Q: The target is the ribonuclease P protein component: MPKENRLSKEKDFERVFAGGKSFKEKKIVLKKAENNLDFSRFGFIVGKRVSLKAVERNRIKRKMRESAKTNNLKKGYDAVVIALPGIKEDEIENDMRMLFKKSRMFKNEENINSSN

The starting minibinder is: SMTFEEFVKYVRKNSKKIVKKARKGNLSFSLGGYDFEVDFGGASASSEEEIIALIKRIAAFALKIIEEDQ

Predicted complex (target, then binder):
């Protein structure tokens, strides 16, 4: 195989996520891909367009991360979670729950309810 | 802020420091004017190579989504 294909490893990374669908709930986006491990890994991204204050951006990241610490999530996935401008901090917990439901990240689909 | 190519070079040059931070639970960095945090969920079992590959993959993918949202 030509050695020049090694220079397109960025495209290979894109292809890992390109086949997956993005899921959105209000101002939060999630995309996932299988990782062949016995645990899941999460990336949380908050841009300066969401807030110019680092304290606010860190608080938003923390709230999204705390929602991903539940033991009711499927293992074996890498996921990226992106906060978009206009995100409302007091809605993050519920929005993340709905996002995990939409993306089939919960282990027990029968026990997933929309009590919110 | 760094371009994606500059980020890949930075990660390669600083891989040991980056892996150490990631194994403490999360890694924060700035790229393209955006703040990233990668949470490895206590993934001390992941190899150095797996951690580096995940960081690059998340950065590349997130930059593409962010560009498309603009």
């Amino acid at each position: 195989m030509p050695k020049e294909n090694r220079l397109s490893k960025e495209k290979d990374f894109e292809r890992v996520f390109a086949g997956g669908k993005s899921f959105k709930e209000k101002k939060i986006v999630l995309k996932k891909a299988e990782n062949n491990l016995d645990f899941s890994r999460f990336g949380f991204i908050v841009g300066k367009r969401v807030s110019l204050k680092a304290v606010e951006r860190n608080r938003i990241k923390r709230k999204m991360r705390e929602s991903a610490k539940t033991n009711n999530l499927k293992k074996g996935y890498d996921a990226v979670v992106i906060a978009l401008p206009g995100i409302k901090e007091d809605e993050i917990e519920n929005d993340m729950r709905m996002l995990f439901k939409k993306s089939r990240m919960f282990k027990n689909e029968e026990n997933i309810n929309s009590s919110n | 802020s760094m371009t994606f190519e500059e980020f890949v070079k930075y990660v390669r040059k600083n891989s040991k420091k980056i892996v150490k931070k990631a194994r403490k639970g999360n890694l924060s960095f700035s790229l393209g004017g955006y703040d990233f945090e990668v949470d490895f969920g206590g993934a001390s079992a992941s190899s150095e190579e797996e951690i580096i590959a995940l960081i690059k993959r998340i950065a590349a993918f997130a930059l593409k989504i962010i560009e498309e949202d603009q």

A: All structures and binding effects discussed here are predicted, not measured.

Q: Binder D35, on strand 2, pairs its backbone with target V46 and forms a salt bridge with target R57. What does D35Q do?

A: Expected binding is about the same, so D35 stays. Glutamine keeps the backbone bond, hydrogen-bonds to target N58 and rests against K61, perhaps making up for the lost bridge.

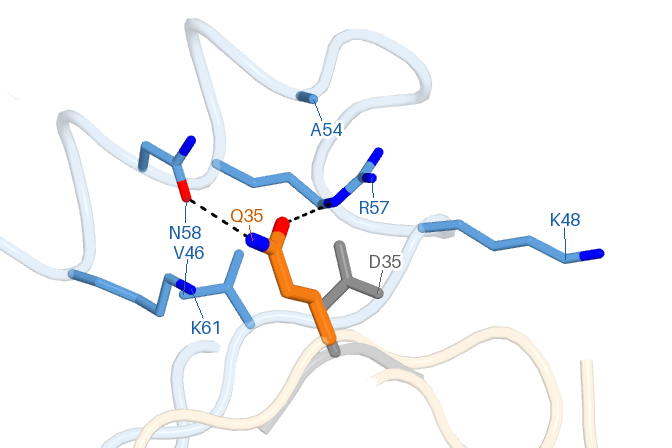
D35Q near target V46, R57, N58 and K61, with the old side chain gray, the new one orange and target residues blue. Throughout, dashed lines are the polar contacts of just the one model drawn; the text counts only contacts that most of the models share.

Q: Further along, D39 pairs with the backbone of target F42 and bridges to target R65. What about D39V?

A: Little change in binding is expected, and the variant is set aside. Valine keeps the pairing and lies against target F44 and R65 in a shifted pose. Packing may offset the missing charge.

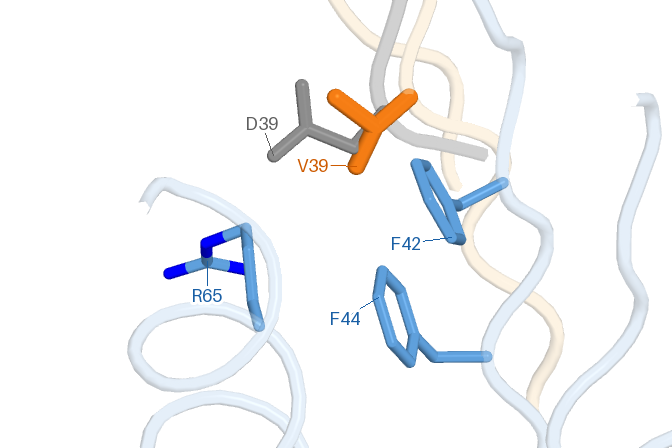
D39V beside target F42, F44 and R65.

Q: Binder I58, on helix 2, grazes target G43, I45 and V80. How does I58E fare?

A: It is expected to hurt and is dropped. No reliable bound arrangement emerges, so its contacts are unknown. This nonpolar patch probably disfavors a charge.

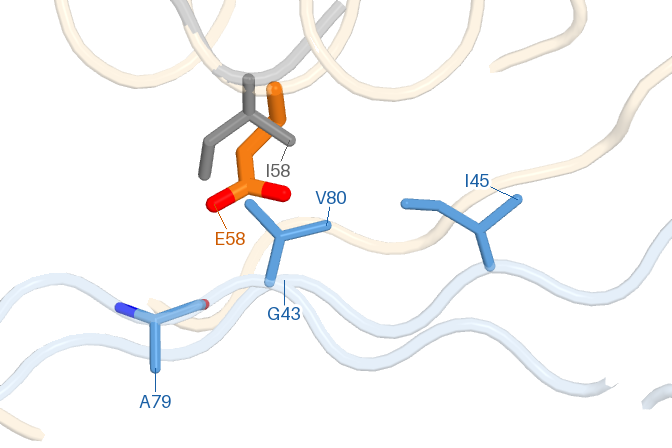
I58E, overlaid on the earlier pose, near target G43, I45 and V80.

Q: What about D39E, G41L and A60K together? D39 contacts target F42 and R65, while G41 on strand 2 and A60 on helix 2 have no lasting partners.

A: This variant is expected to be a stronger binder and becomes the working design. The pose shifts: E39 pairs with the backbone of target F44 and still bridges to R65. L41 takes over the bond to target F42 and nestles against F42, F44, R65 and K69. K60 makes no consistent contact. Longer strand pairing and added packing may explain the gain, though no mutation is isolated.

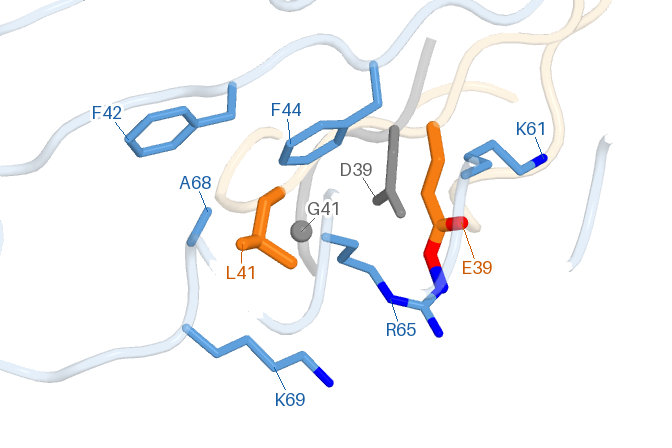
D39E and G41L near target F42, F44 and R65, with the old binder overlaid on the new pose.

Q: On helix 2, I51 has no regular partner and L54 lies against target R41 and D78. What do I51L and L54F do?

A: They are expected to help greatly, and both are carried forward. F54 adds target F42 to its neighbors, L51 brushes target R41, and binder E50 gains a backbone hydrogen bond involving R41. Two salt bridges disappear elsewhere. The ring may fill this site better, but either mutation could contribute.

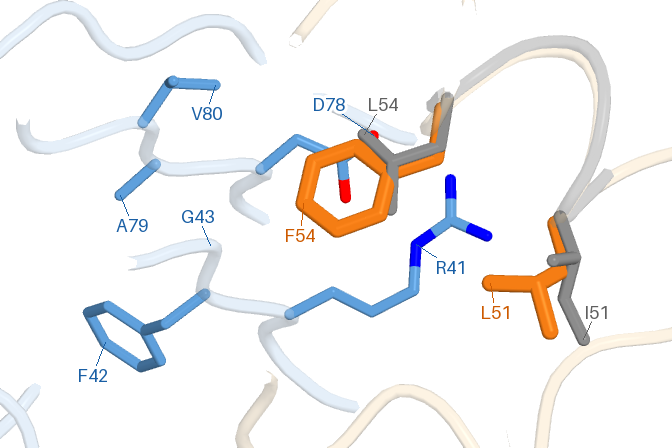
I51L and L54F by target R41, F42 and D78.

Q: Binder A62, on the same helix, sits against target I45. And A62I?

A: A much weaker binder is expected, so alanine stays. Isoleucine still meets I45, but binder D69 leaves target L84. The bulkier side chain may prop the helix away.

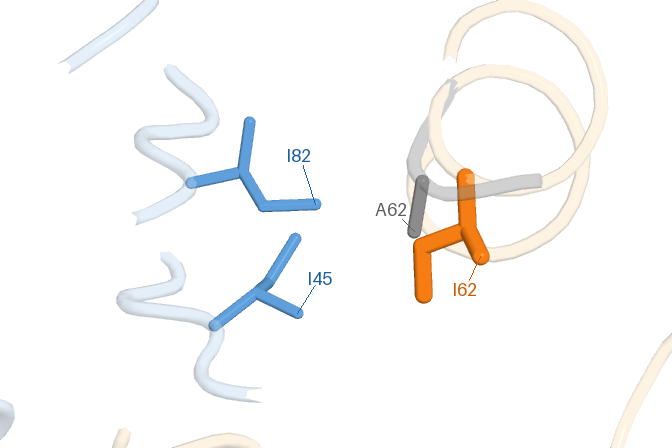
A62I beside target I45 and I82.

Q: On the strand, D35 now pairs with target K48, and V38 touches target G43 and I45. Helical K60 has no firm contact. What of D35W, V38W and K60Q?

A: The combination is expected to hurt badly and is discarded. W35 touches K48 without the backbone bond, W38 keeps only I45, and Q60 skims target A18. The large rings may disturb strand pairing, though the effects cannot be separated.

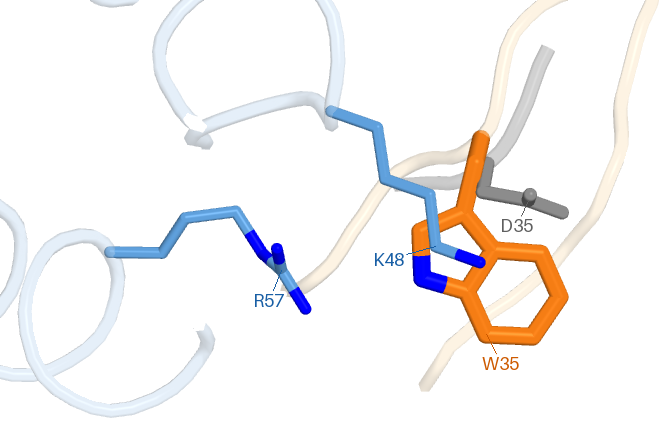
D35W near target K48 and R57.

Q: Strand residue F40 has a backbone hydrogen bond to target R65, and loop residue A43 grazes target R41. What happens with F40Q and A43Q?

A: Expected binding is far weaker, and neither is kept. Both glutamines brush target F39, and Q40 also S40. The pose moves, costing binder E37 its links to target V46 and R57. Losing the phenylalanine may unsettle the strand, although A43Q could also matter.

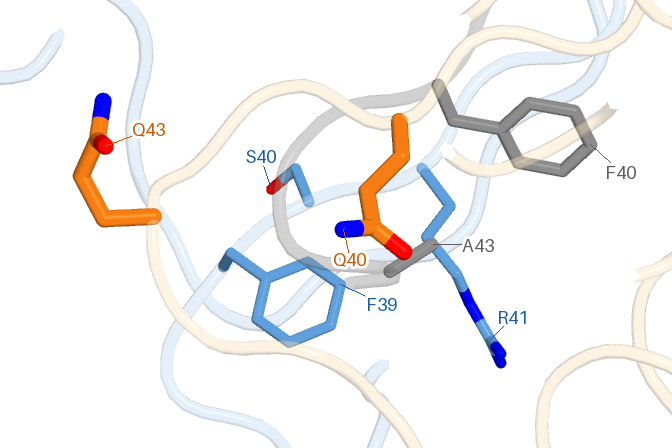
F40Q and A43Q near target F39, S40 and R41, with the old binder overlaid on the new pose.

Q: Strand residue E37 pairs with target V46 and bridges to target R57 and K61, while helical I66 meets target I82. How about E37Q with I66H?

A: This is expected to be a weaker binder, so the working design stands. Q37 keeps the pairing and hydrogen-bonds to target R57, but both bridges vanish. H66 only skims target R49 and I82. Lost charge, looser packing or both could be responsible.

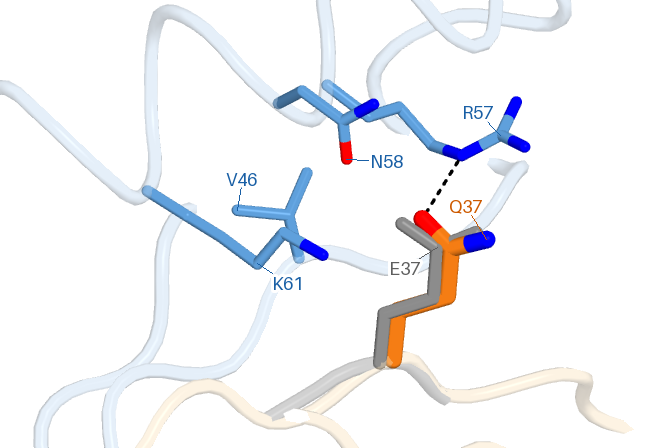
E37Q with target V46, R57 and K61.

Q: The binder's own R57, on helix 2, touches target V16 and bridges to D78, close to the target's positive R41. What does R57F do?

A: It is expected to help and joins the working design. F57 rests on target F17, and binder F54 reaches target V80. Aromatic packing and relief of charge repulsion plausibly outweigh the lost bridge.

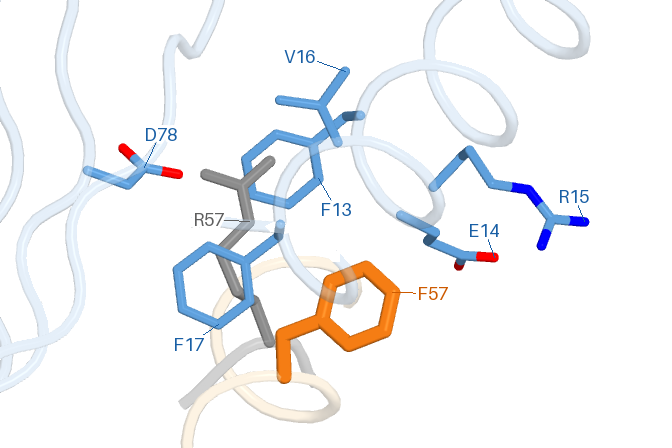
R57F near target V16, F17 and D78.

Q: Next door, binder I58 now sits against target I45 and V80. What about I58V?

A: Expected binding is essentially unchanged, and isoleucine stays. Valine keeps both contacts, suggesting that a slightly smaller hydrophobic side chain suffices.

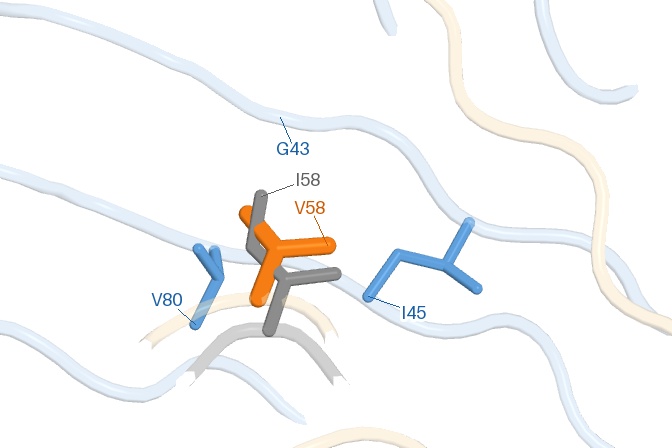
I58V against target I45 and V80.

Q: Strand residue L41 pairs with target F42 and nestles among F42, R65, A68 and K69. And L41M?

A: It is expected neither to help nor to hurt, so leucine remains. Methionine keeps the backbone bond and trades target K69 for F44, apparently filling the site about as well.

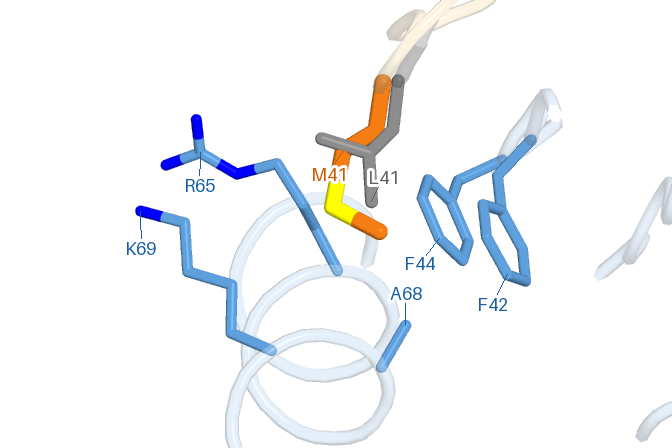
L41M among target F42, F44, R65, A68 and K69.

Q: With L41 in that same site and helical I65 against target V29 and I82, what do L41W and I65F do?

A: The variant is expected to be a much weaker binder and is dropped. W41 loses target R65, while F65 keeps both partners. Binder F54 and I66 lose target V80 and R49, respectively. Either larger ring might disrupt the fit.

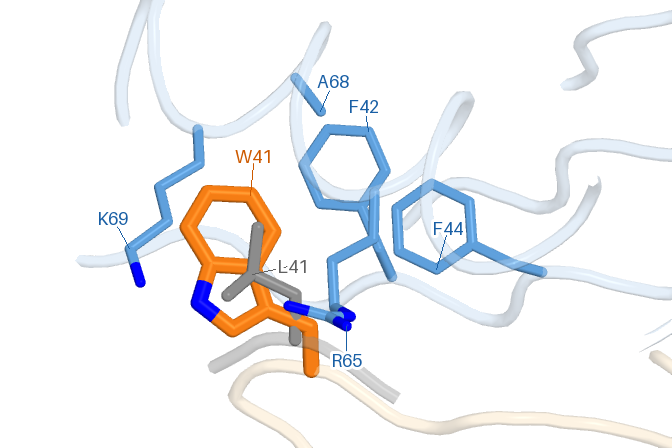
L41W near target F42, R65, A68 and K69.

Q: E39 pairs with target F44 and bridges to R65; F54 covers target R41, F42, D78 and V80; I65 meets target V29 and I82. What about E39D, F54I and I65F?

A: Together they are expected to hurt greatly, and none is adopted. D39 retains its contacts and F65 adds target L84, but I54 touches only target F13 and R41, and binder E50 loses its bond to R41. Removing the ring at 54 is a plausible cause, though I65F also appears in the previous variant.

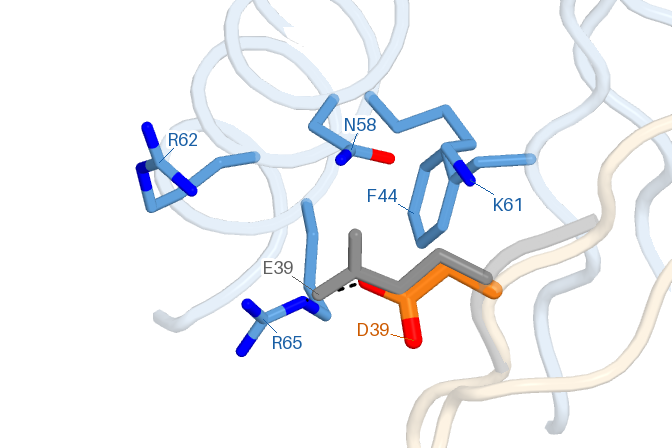
E39D beside target F44, K61 and R65.

Q: Strand residue F40 now only grazes target F42 and R65. How does F40P fare?

A: A far weaker binder is expected, so F40 stays. Proline skims target F42 and G43, while binder F54 and F61 lose target V80 and V29, respectively. With its constrained backbone and no amide hydrogen, proline probably distorts the strand.

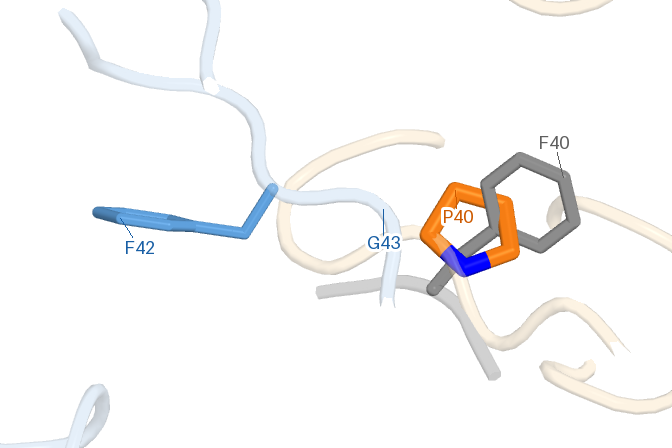
F40P next to target F42 and G43.

Q: E37 bridges to target R57 and K61, whereas E49 on helix 2 has no lasting contact. What follows from E37V with E49K?

A: They are expected to hurt substantially and are left out. V37 keeps its backbone bond to target V46 but forms neither bridge, and K49 finds no partner. Both mutations make the binder less negative, which probably suits this basic surface poorly.

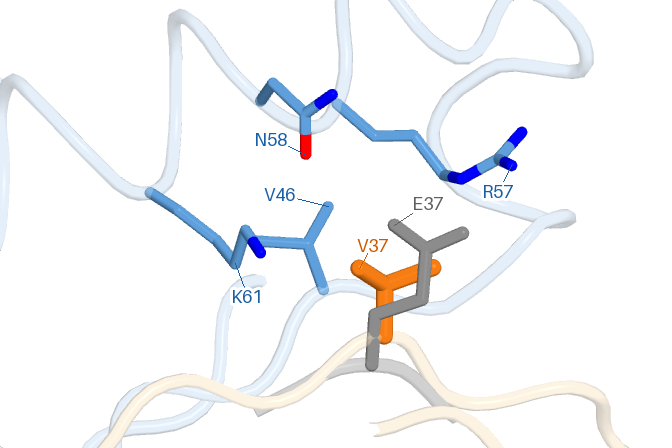
E37V near target V46, R57 and K61.

Q: Helical L51 only brushes target R41. What does L51E do?

A: Expected binding falls sharply, so leucine is retained. E51 grazes target F39 and R41 without a salt bridge, and the strand slips, pairing binder E37 with target F44 instead of V46. Leucine may support the binder's own fold.

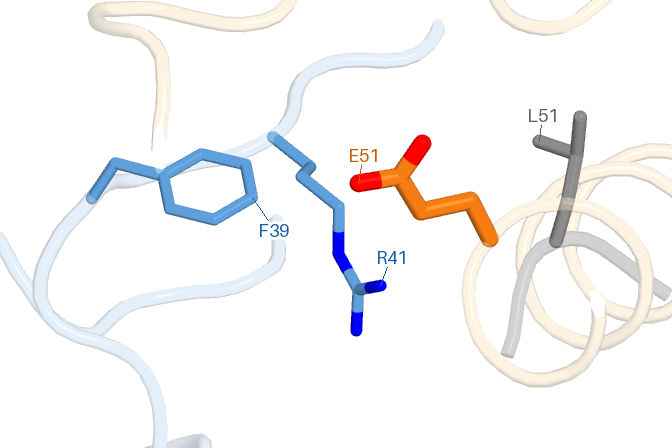
L51E beside target F39 and R41.

Q: Strand residue F36 lies on target I45, and loop residue S46 hydrogen-bonds to target R41. What about F36W with S46D?

A: This is expected to be a much weaker binder and is not kept. W36 leaves I45 and merely skims target V46 and G47, while D46 loses the bond to R41. Either loss could explain the result.

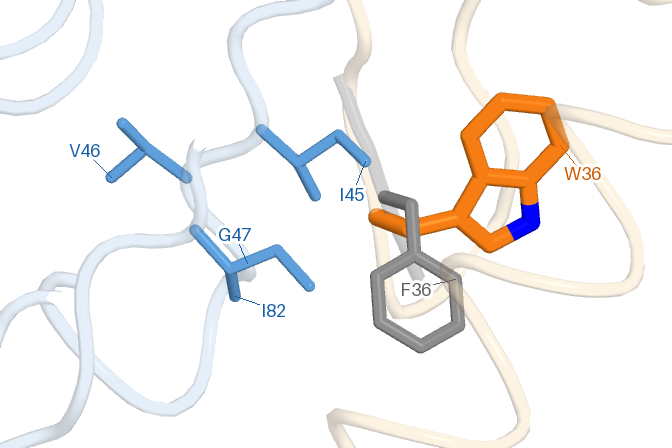
F36W near target I45, V46 and G47.

Q: Which design comes out best overall?

A: The working design with D39E, G41L, I51L, L54F, R57F and A60K, which is expected to be a much stronger binder than the start: SMTFEEFVKYVRKNSKKIVKKARKGNLSFSLGGYDFEVEFLGASASSEEELIAFIKFIAKFALKIIEEDQ

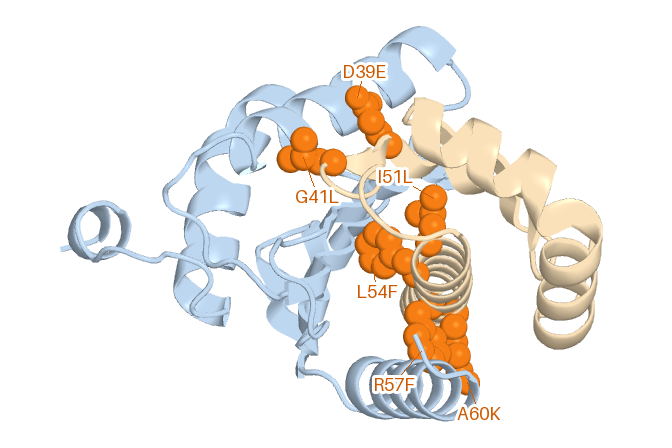
The final complex, with the target pale blue, the binder pale orange and mutated side chains as orange spheres.

Q: What does this target want from a binder?

A: The predictions favor a strand whose positions 35, 37, 39 and 41 pair with the backbone of target K48, V46, F44 and F42. Acidic side chains at binder 37 and 39 complement target R57, K61 and R65, although valine is tolerated at 39 in the starting design. Leucine or methionine suits 41.

On the binder's helix, they favor phenylalanines at 54 and 57, leucine at 51, isoleucine or valine at 58, and a small residue at 62. They disfavor glutamate at 51 or 58 and proline at 40. Tryptophans along the strand and loss of the charge at 37 also look unfavorable, though that evidence comes only from combined mutations.